# A minibinder for the ATP synthase epsilon chain, change by change

The target is the ATP synthase epsilon chain from Cardiobacteriaceae: MSTPFQVYIVSPDRALFSGEVVQIVAPAEYGELGILSNHIPLIATLKPGQVRLTKSDGEEEVLYVSGGFIEVQSKQTIILADEAARAAELDEEKIKEAKARAEKLIKSPDGEINYERMKNYEKMQIELVQLTAQLAAIRRHRQ

The starting design is a minibinder of 64 residues: GERTKEELRREMREFLRELRRARREKKEEMRRRGGVDDEELTEYISKILGEKKDFFMEAVRRLQ

Backbone model:
């Protein structure tokens, strides 16, 4: 029997979750962070990854976050995300296509050397990490 | 509140940017002192987030 606690997950565009859960797992920068009710206070930064919520009936909800912060208190946990989406709302085919394009640009630059491509390399690497995390969230949701 | 939803969104984006900048700058300061102390960095960021807790809860209620 699991004790519920309140969770809020919010991005600048909208609130993605507000409700009680019995467990939350979040992609903290140093590794996955699992939180149950009455956890000691804690704050961590989030990297691109999935947030998993377990409700009192055992149902799991999966979200993607691009990054942000998680603040844990004994009675509530808050995620402030840069960008977030429910895994059920993500378009897997579109994300696979975006990932394939990013991989091609990184692996096979055009035959012309230019400084714009050099600066975009870091941006493309960040985007690739985010797209990979979105796909992982989708696949978790479908399990 | 007196803020519009658009103003709340803008302020939240600005706060996220501020928080990220503060974390980066603090990490750089720690590196100059001999290395990053994760507990000290977490405490620093937690204090900044705590100072904006009321704003954050308003955004949670209104951006539903």
């Amino acid at each position: 029997m699991s004790t519920p606690f309140q969770v809020y997950i919010v991005s600048p565009d909208r609130a993605l979750f507000s409700g009680e859960v019995v467990q939350i797992v979040a992609p903290a920068e140093y590794g996955e962070l699992g939180i149950l009710s009455n956890h000691i206070p804690l704050i961590a930064t989030l990297k691109p990854g999935q947030v998993r919520l377990t409700k009192s009936d055992g149902e799991e909800e999966v979200l993607y976050v691009s990054g942000g912060f998680i603040e844990v208190q004994s009675k509530q946990t808050i995620i402030l995300a840069d960008e977030a989406a429910r895994a059920a709302e993500l378009d897997e085919e579109k994300i696979k296509e975006a990932k394939a394009r990013a991989e091609k640009l990184i692996k096979s630059p055009d035959g012309e050397i230019n400084y714009e491509r050099m600066k975009n390399y870091e941006k493309m690497q960040i985007e690739l990490v985010q797209l990979t995390a979105q796909l992982a969230a989708i696949r978790r949701h479908r399990q | 509140g007196e803020r519009t939803k658009e103003e709340l969104r803008r302020e939240m984006r600005e706060f996220l940017r501020e928080l990220r900048r503060a974390r980066r700058e603090k990490k750089e300061e720690m590196r100059r002192r001999g290395g990053v102390d994760d507990e000290e960095l977490t405490e620093y960021i937690s204090k900044i987030l705590g100072e904006k807790k009321d704003f954050f809860m308003e955004a949670v209620r209104r951006l539903q």

Two binder helices lie across the target's strands and neighboring loops. From the first, Met12, Phe15, Leu16 and Leu19 cover target Pro12, Leu80 and Phe69, while binder Arg13 and Arg20 form salt bridges with target Asp13 and Asp82. From the second, Leu49, Phe56, Met57 and Val60 meet a strip that includes target Ile43, Ile78, Val10 and Tyr8.

All structures and outcomes here come from computation, not from experiment. Each candidate is made from, and compared with, the best design so far, called the parent.

## Phe56Ile

Is the Phe56Ile candidate expected to bind the target less well than the parent?

No, much better binding is expected. In the second helix, phenylalanine rests against target Val10, Ile78 and Leu80, and isoleucine keeps only the latter two. A compact, branched side chain may fit these strands more comfortably than a ring. The change is carried forward.

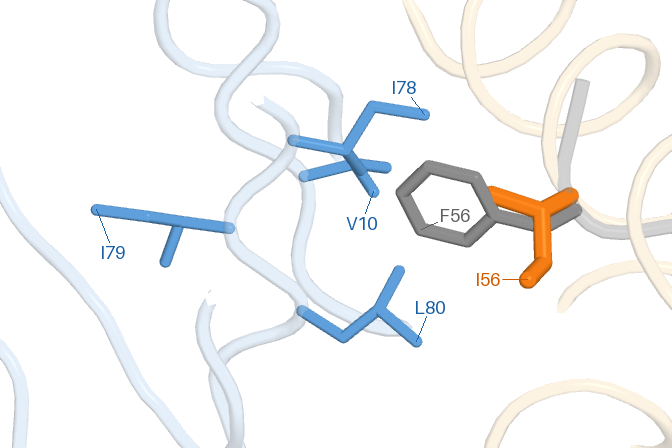
Phe56Ile, with the old side chain in gray, the new one in orange, and target Val10, Ile78, Ile79 and Leu80 in blue. Only one of the repeated predictions is pictured each time, with dashes for its possible hydrogen bonds; the text goes by what most predictions agree on, which may be fewer bonds.

## Asp38Trp

Is Asp38Trp predicted to be an improvement on the parent?

No, the two are predicted to be roughly equal. Aspartate and tryptophan alike only graze target Tyr30 from the second helix, so this position seems too peripheral for size or charge to matter much. The parent stays.

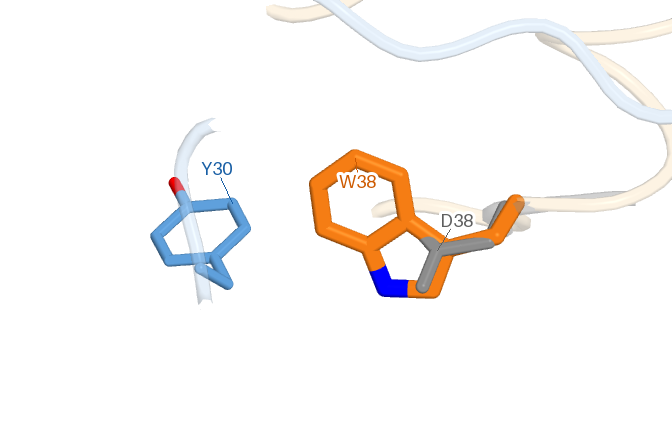
Asp38Trp beside target Tyr30, with the old binder overlaid on the new pose.

## Leu63Asp

Would swapping the parent for the Leu63Asp candidate improve the design?

No, it is a predicted setback. In the loop after the second helix, leucine lies against target Arg14 and makes a backbone-to-backbone hydrogen bond with target Ala15. Aspartate still touches both and bonds to the Ala15 backbone, but the pairing of backbones is gone, and binder Val60 leaves target Val10. New polar contacts elsewhere apparently do not compensate, and Leu63 remains.

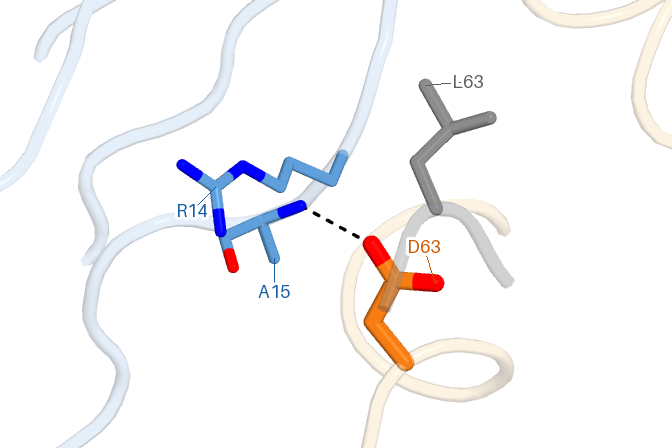
Leu63Asp with target Arg14 and Ala15, the old binder overlaid on the new pose.

## Met57Gln

Does Met57Gln disrupt the binder's association with the target?

Yes, the modelled association is weaker. Methionine in the second helix lies against target Tyr8, whereas glutamine only brushes target Tyr8 and Gln76. Binder Lys53 also loses touch with target Ile78. A polar amide is probably a poor cover for the tyrosine ring, and the change is dropped.

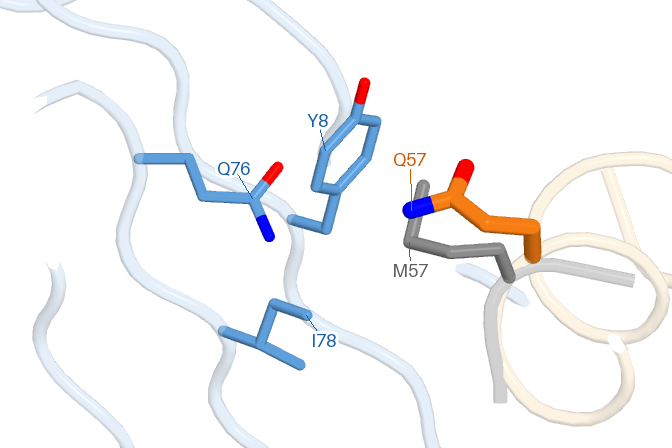
Met57Gln near target Tyr8, Gln76 and Ile78.

## Met57Phe

Is Met57Phe expected to increase the binder's affinity for the target?

Yes, an increase is expected. Phenylalanine keeps methionine's contact with target Tyr8 and also reaches target Ile78. This patch seems to suit a hydrophobic side chain that is less flexible than methionine. Phe57 joins Ile56 in the parent.

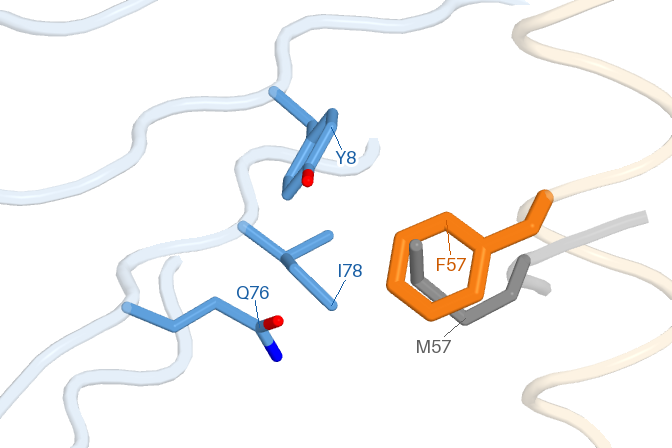
Met57Phe near target Tyr8, Gln76 and Ile78.

## Ile56Leu

Would weaker binding be expected from Ile56Leu than from the parent?

Yes, weaker binding is predicted. Both isomers sit against target Leu80, so the contacts do not explain the difference. Since isoleucine also outranks phenylalanine here, branching close to the backbone may be the shape that fits. Ile56 is kept.

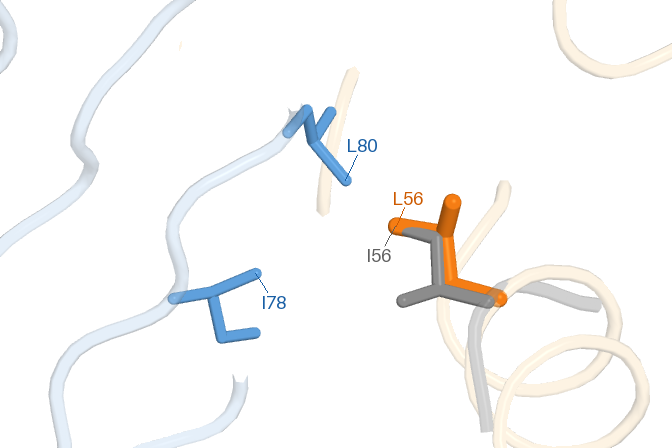
Ile56Leu beside target Ile78 and Leu80.

## Leu49Ile

Is the Leu49Ile candidate predicted to improve on the parent?

Yes, an improvement is predicted. Either residue reaches from the second helix to target Glu71 and Leu80. Elsewhere, binder Lys53 loses a salt bridge with target Glu71, and binder Phe57 leaves target Ile78, so the contacts offer no clear reason for the gain. Ile49 is carried forward with Ile56 and Phe57.

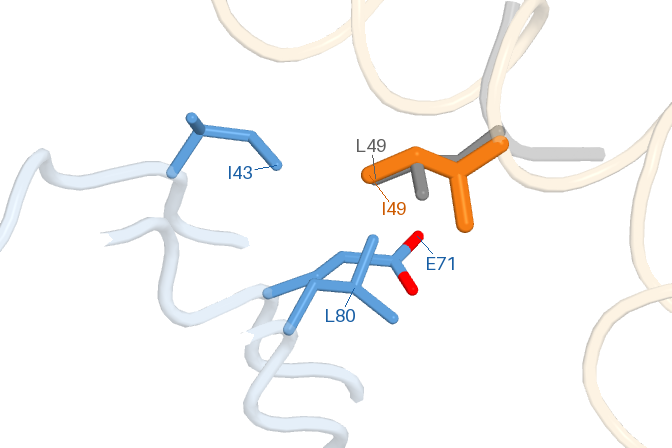
Leu49Ile among target Ile43, Glu71 and Leu80.

## Ile49Asn

Would replacing the parent with the Ile49Asn candidate give a better design?

No, the computed result is a setback. Asparagine stays against target Glu71 and adds a hydrogen bond to it, but gives up isoleucine's contact with target Leu80. Nonpolar packing appears to be worth more here than the new bond, and Ile49 stays.

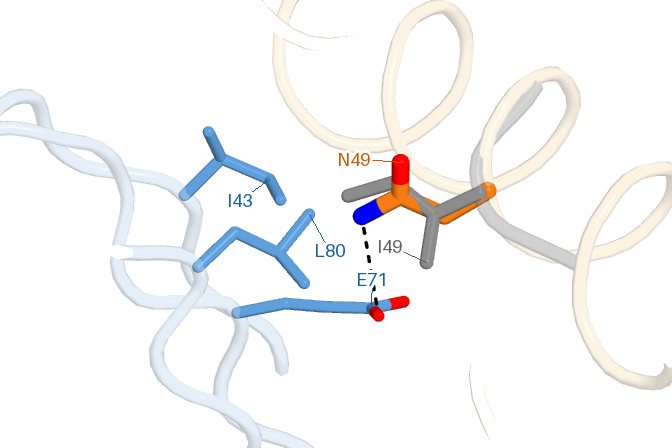
Ile49Asn among target Ile43, Glu71 and Leu80.

## Phe57Leu

Does Phe57Leu disrupt association with the target?

No, the predicted association is about the same. Leucine rests on target Tyr8 just as phenylalanine does in this parent, which suggests that the position needs hydrophobic bulk more than an aromatic ring. The parent keeps Phe57.

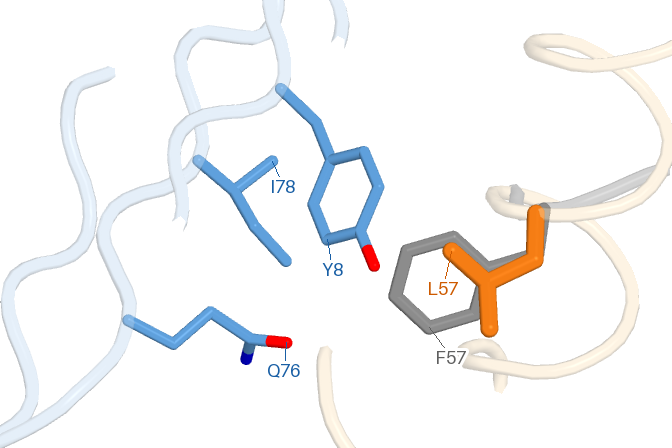
Phe57Leu near target Tyr8, Gln76 and Ile78.

## Arg20Leu

Is Arg20Leu expected to raise affinity for the target?

No, a large decrease is expected. Arginine in the first helix lies against target Phe69 and forms a salt bridge with target Asp82. Leucine preserves the packing but cannot pair with the charge, which is the likely cost. Binder Thr42 also loses its hydrogen bond to the backbone of target Ile43. Arg20 is retained.

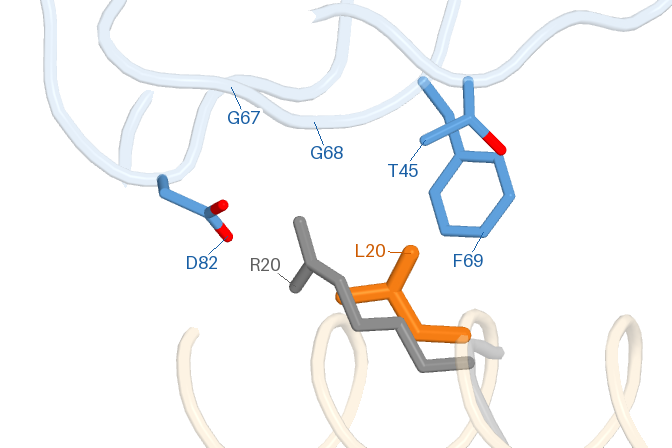
Arg20Leu with target Thr45, Gly67, Gly68, Phe69 and Asp82.

## Arg13Pro

Would the Arg13Pro candidate be expected to bind less well than the parent?

Yes, weaker binding is expected. Proline keeps arginine's contact with target Pro12 but loses the salt bridge to target Asp13, and binder Leu16 shifts from target Pro12 to Asp82. Lacking a backbone amide hydrogen, proline may also distort the first helix, so charge and shape could both contribute. The change is set aside.

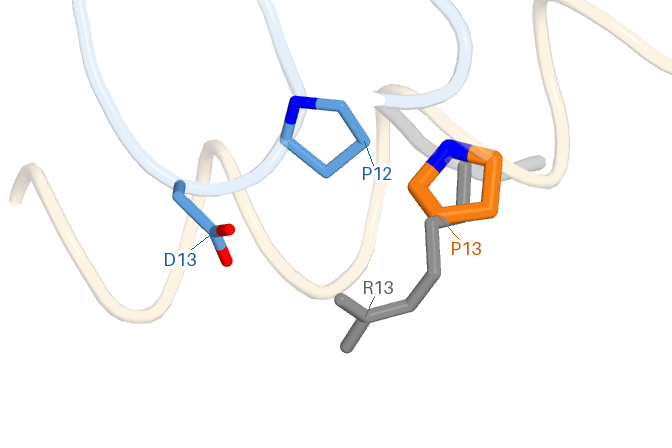
Arg13Pro beside target Pro12 and Asp13.

## Met12Phe

Is Met12Phe predicted to be a step up from the parent?

No, it is predicted to be roughly equal. Methionine in the first helix touches target Val10 and Pro12, and phenylalanine adds target Ser11 and Leu80. However, binder Phe15 loses its own contact with target Leu80, so the larger ring may be partly taking over a neighbor's job. Met12 stays.

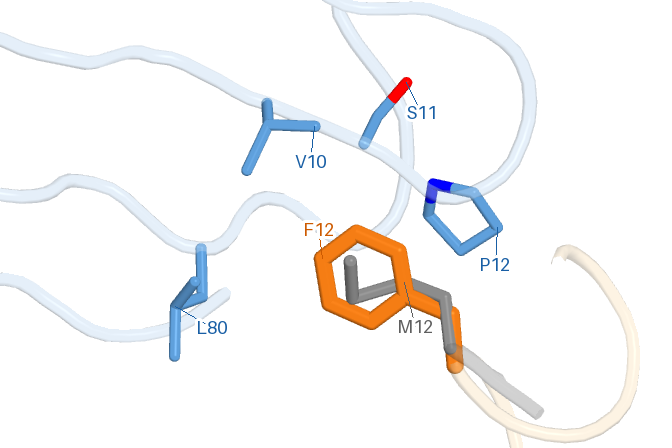
Met12Phe among target Val10, Ser11, Pro12 and Leu80.

## Lys53Ser

Would trading the parent for the Lys53Ser candidate improve the design?

No, it is modelled as a lateral move. Lysine in the second helix leans on target Ile78, while the shorter serine makes no lasting contact with the target. That packing seems to contribute little, and the parent is unchanged.

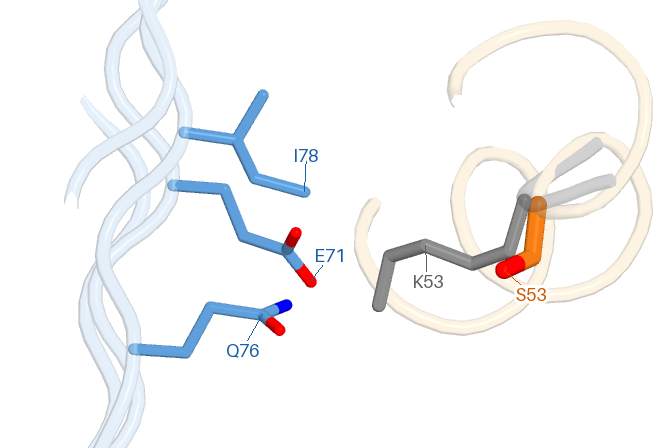
Lys53Ser near target Glu71, Gln76 and Ile78.

## Phe15Asp

Does Phe15Asp disrupt the binder's association with the target?

Yes, severe disruption is predicted. Phenylalanine in the first helix covers target Leu80, and aspartate finds no stable partner on the target. The change probably both uncovers hydrophobic surface and puts a charge where it is poorly solvated. Phe15 is kept.

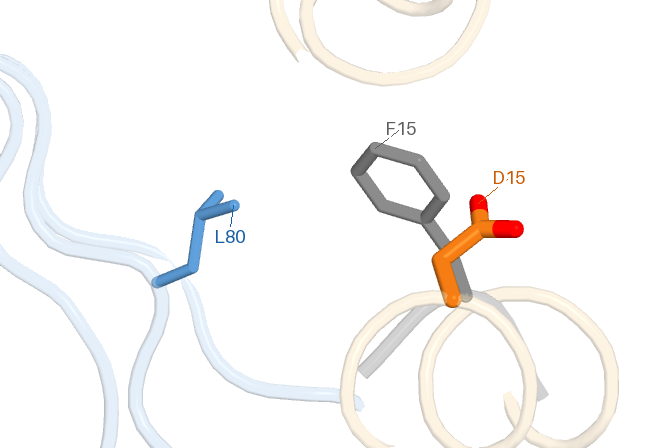
Phe15Asp beside target Leu80.

## Leu16Ala

Is Leu16Ala expected to increase affinity?

No, a steep drop is expected. Leucine in the first helix spans target Pro12 and Leu80, whereas alanine merely skims target Asp82. Binder Phe15 also loses target Leu80, and binder Thr42 loses target Pro41 and its hydrogen bond to target Ile43. Leucine's bulk plausibly helps seat the wider interface, and it remains in the parent.

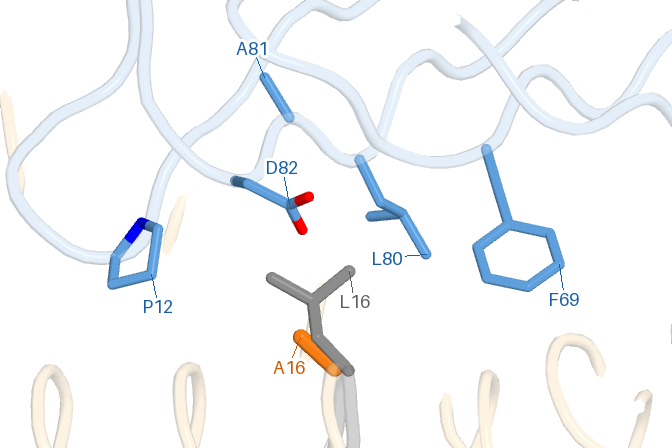
Leu16Ala with target Pro12, Phe69, Leu80, Ala81 and Asp82.

## Thr42Trp

Would poorer binding be expected from Thr42Trp than from the parent?

Yes, poorer binding is predicted. Threonine in the second helix nestles against target Pro41, Leu42 and Ile43, with a hydrogen bond to the Ile43 backbone. Tryptophan touches the same residues but bonds to the backbone of target Leu42 and Val72 instead. Its large ring may fit awkwardly this close to the target's main chain. Thr42 stays.

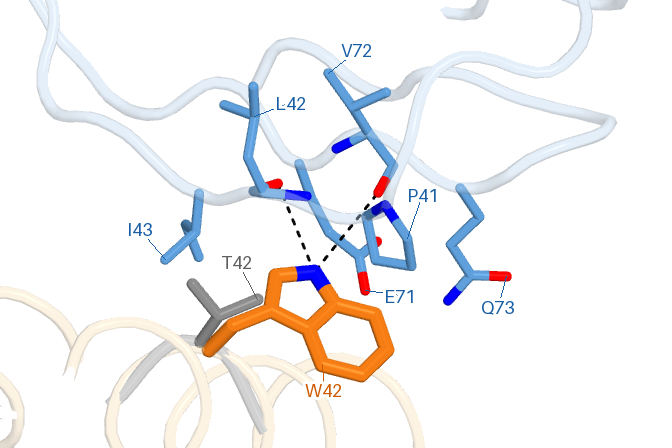
Thr42Trp with target Pro41, Leu42, Ile43, Glu71, Val72 and Gln73.

## Leu63Val

Is Leu63Val predicted to be an improvement on the parent?

No, the prediction is a step backward. Valine touches target Ala15 but lacks leucine's backbone pairing with it and leucine's contact with target Arg14. Binder Met12 also leaves target Val10. Aspartate loses the same pairing, which suggests that leucine helps hold the loop in position for it. Leu63 is retained.

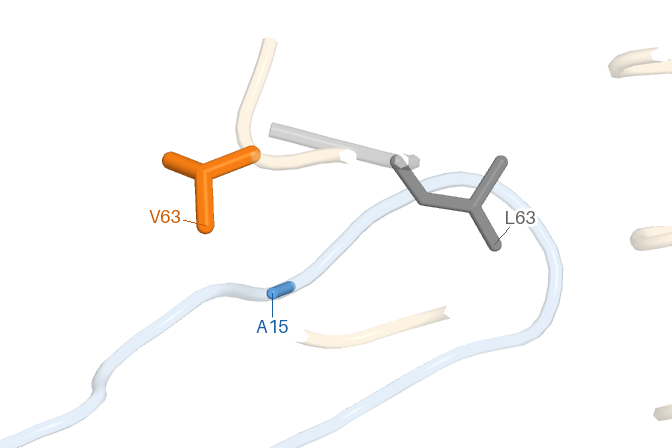
Leu63Val beside target Ala15, with the old binder overlaid on the new pose.

## Thr42Ser

Would swapping the parent for the Thr42Ser candidate give a better design?

No, the computed result is a sideways step. Serine keeps contact with target Ile43 but loses the hydrogen bond to its backbone, along with the packing against target Pro41 and Leu42. These seem dispensable when the side chain stays small and polar, although a salt bridge gained between binder Lys53 and target Glu71 may offset the loss. The parent stands.

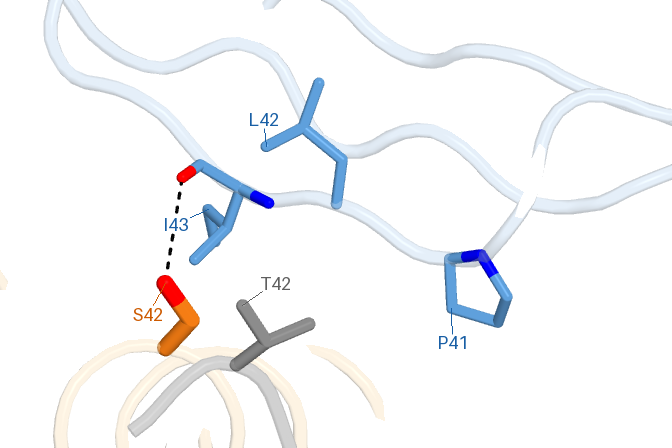
Thr42Ser beside target Pro41, Leu42 and Ile43.

## Thr42Ile

Does Thr42Ile disrupt association with the target?

Yes, association is predicted to weaken. Isoleucine keeps threonine's packing against target Pro41, Leu42 and Ile43 but makes no hydrogen bond. Serine does without that bond too, so the likelier problem is a larger, nonpolar group next to the target's polar backbone. The change is not kept.

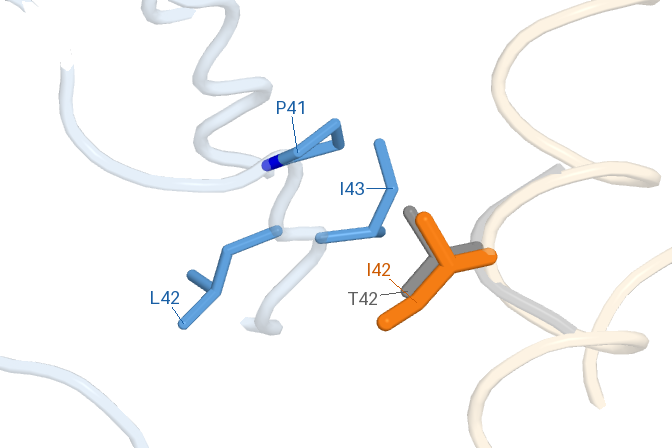
Thr42Ile beside target Pro41, Leu42 and Ile43.

## Leu49Ile/Phe56Ile/Met57Phe

Which candidate ranks highest overall?

It is Leu49Ile/Phe56Ile/Met57Phe, which is predicted to bind far better than the starting design and whose interface is modelled with confidence.

Its sequence is: GERTKEELRREMREFLRELRRARREKKEEMRRRGGVDDEELTEYISKIIGEKKDFIFEAVRRLQ

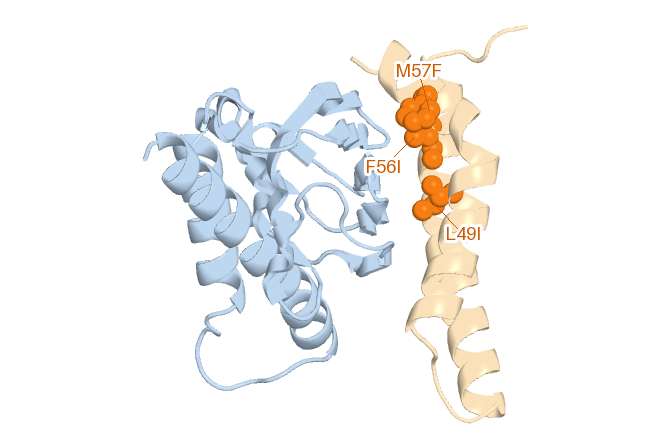
The whole complex, with the target in pale blue, the binder in pale orange and the Leu49Ile/Phe56Ile/Met57Phe side chains as orange spheres.

What does this target want from a binder?

The predictions favor hydrophobic cover over target Leu80 and its surroundings, flanked by charge pairs. On the binder's first helix, that means large nonpolar residues like Phe15 and Leu16, with Arg20 paired to target Asp82 and, less certainly, binder Arg13 paired to target Asp13. On the second helix, they favor isoleucine over leucine at 49 and 56, phenylalanine or leucine at 57 against target Tyr8, and a small polar threonine or serine at 42. In the binder's loop, they favor Leu63, with its backbone bonded to that of target Ala15.

Binder positions 12, 38 and 53 each tolerate the one substitute tried. The predictions weigh most heavily against aspartate at 15, lost bulk at 16 and lost charge at 20. They also disfavor proline at 13, polar amides at 49 and 57, larger hydrophobic residues at 42, and aspartate or valine at 63.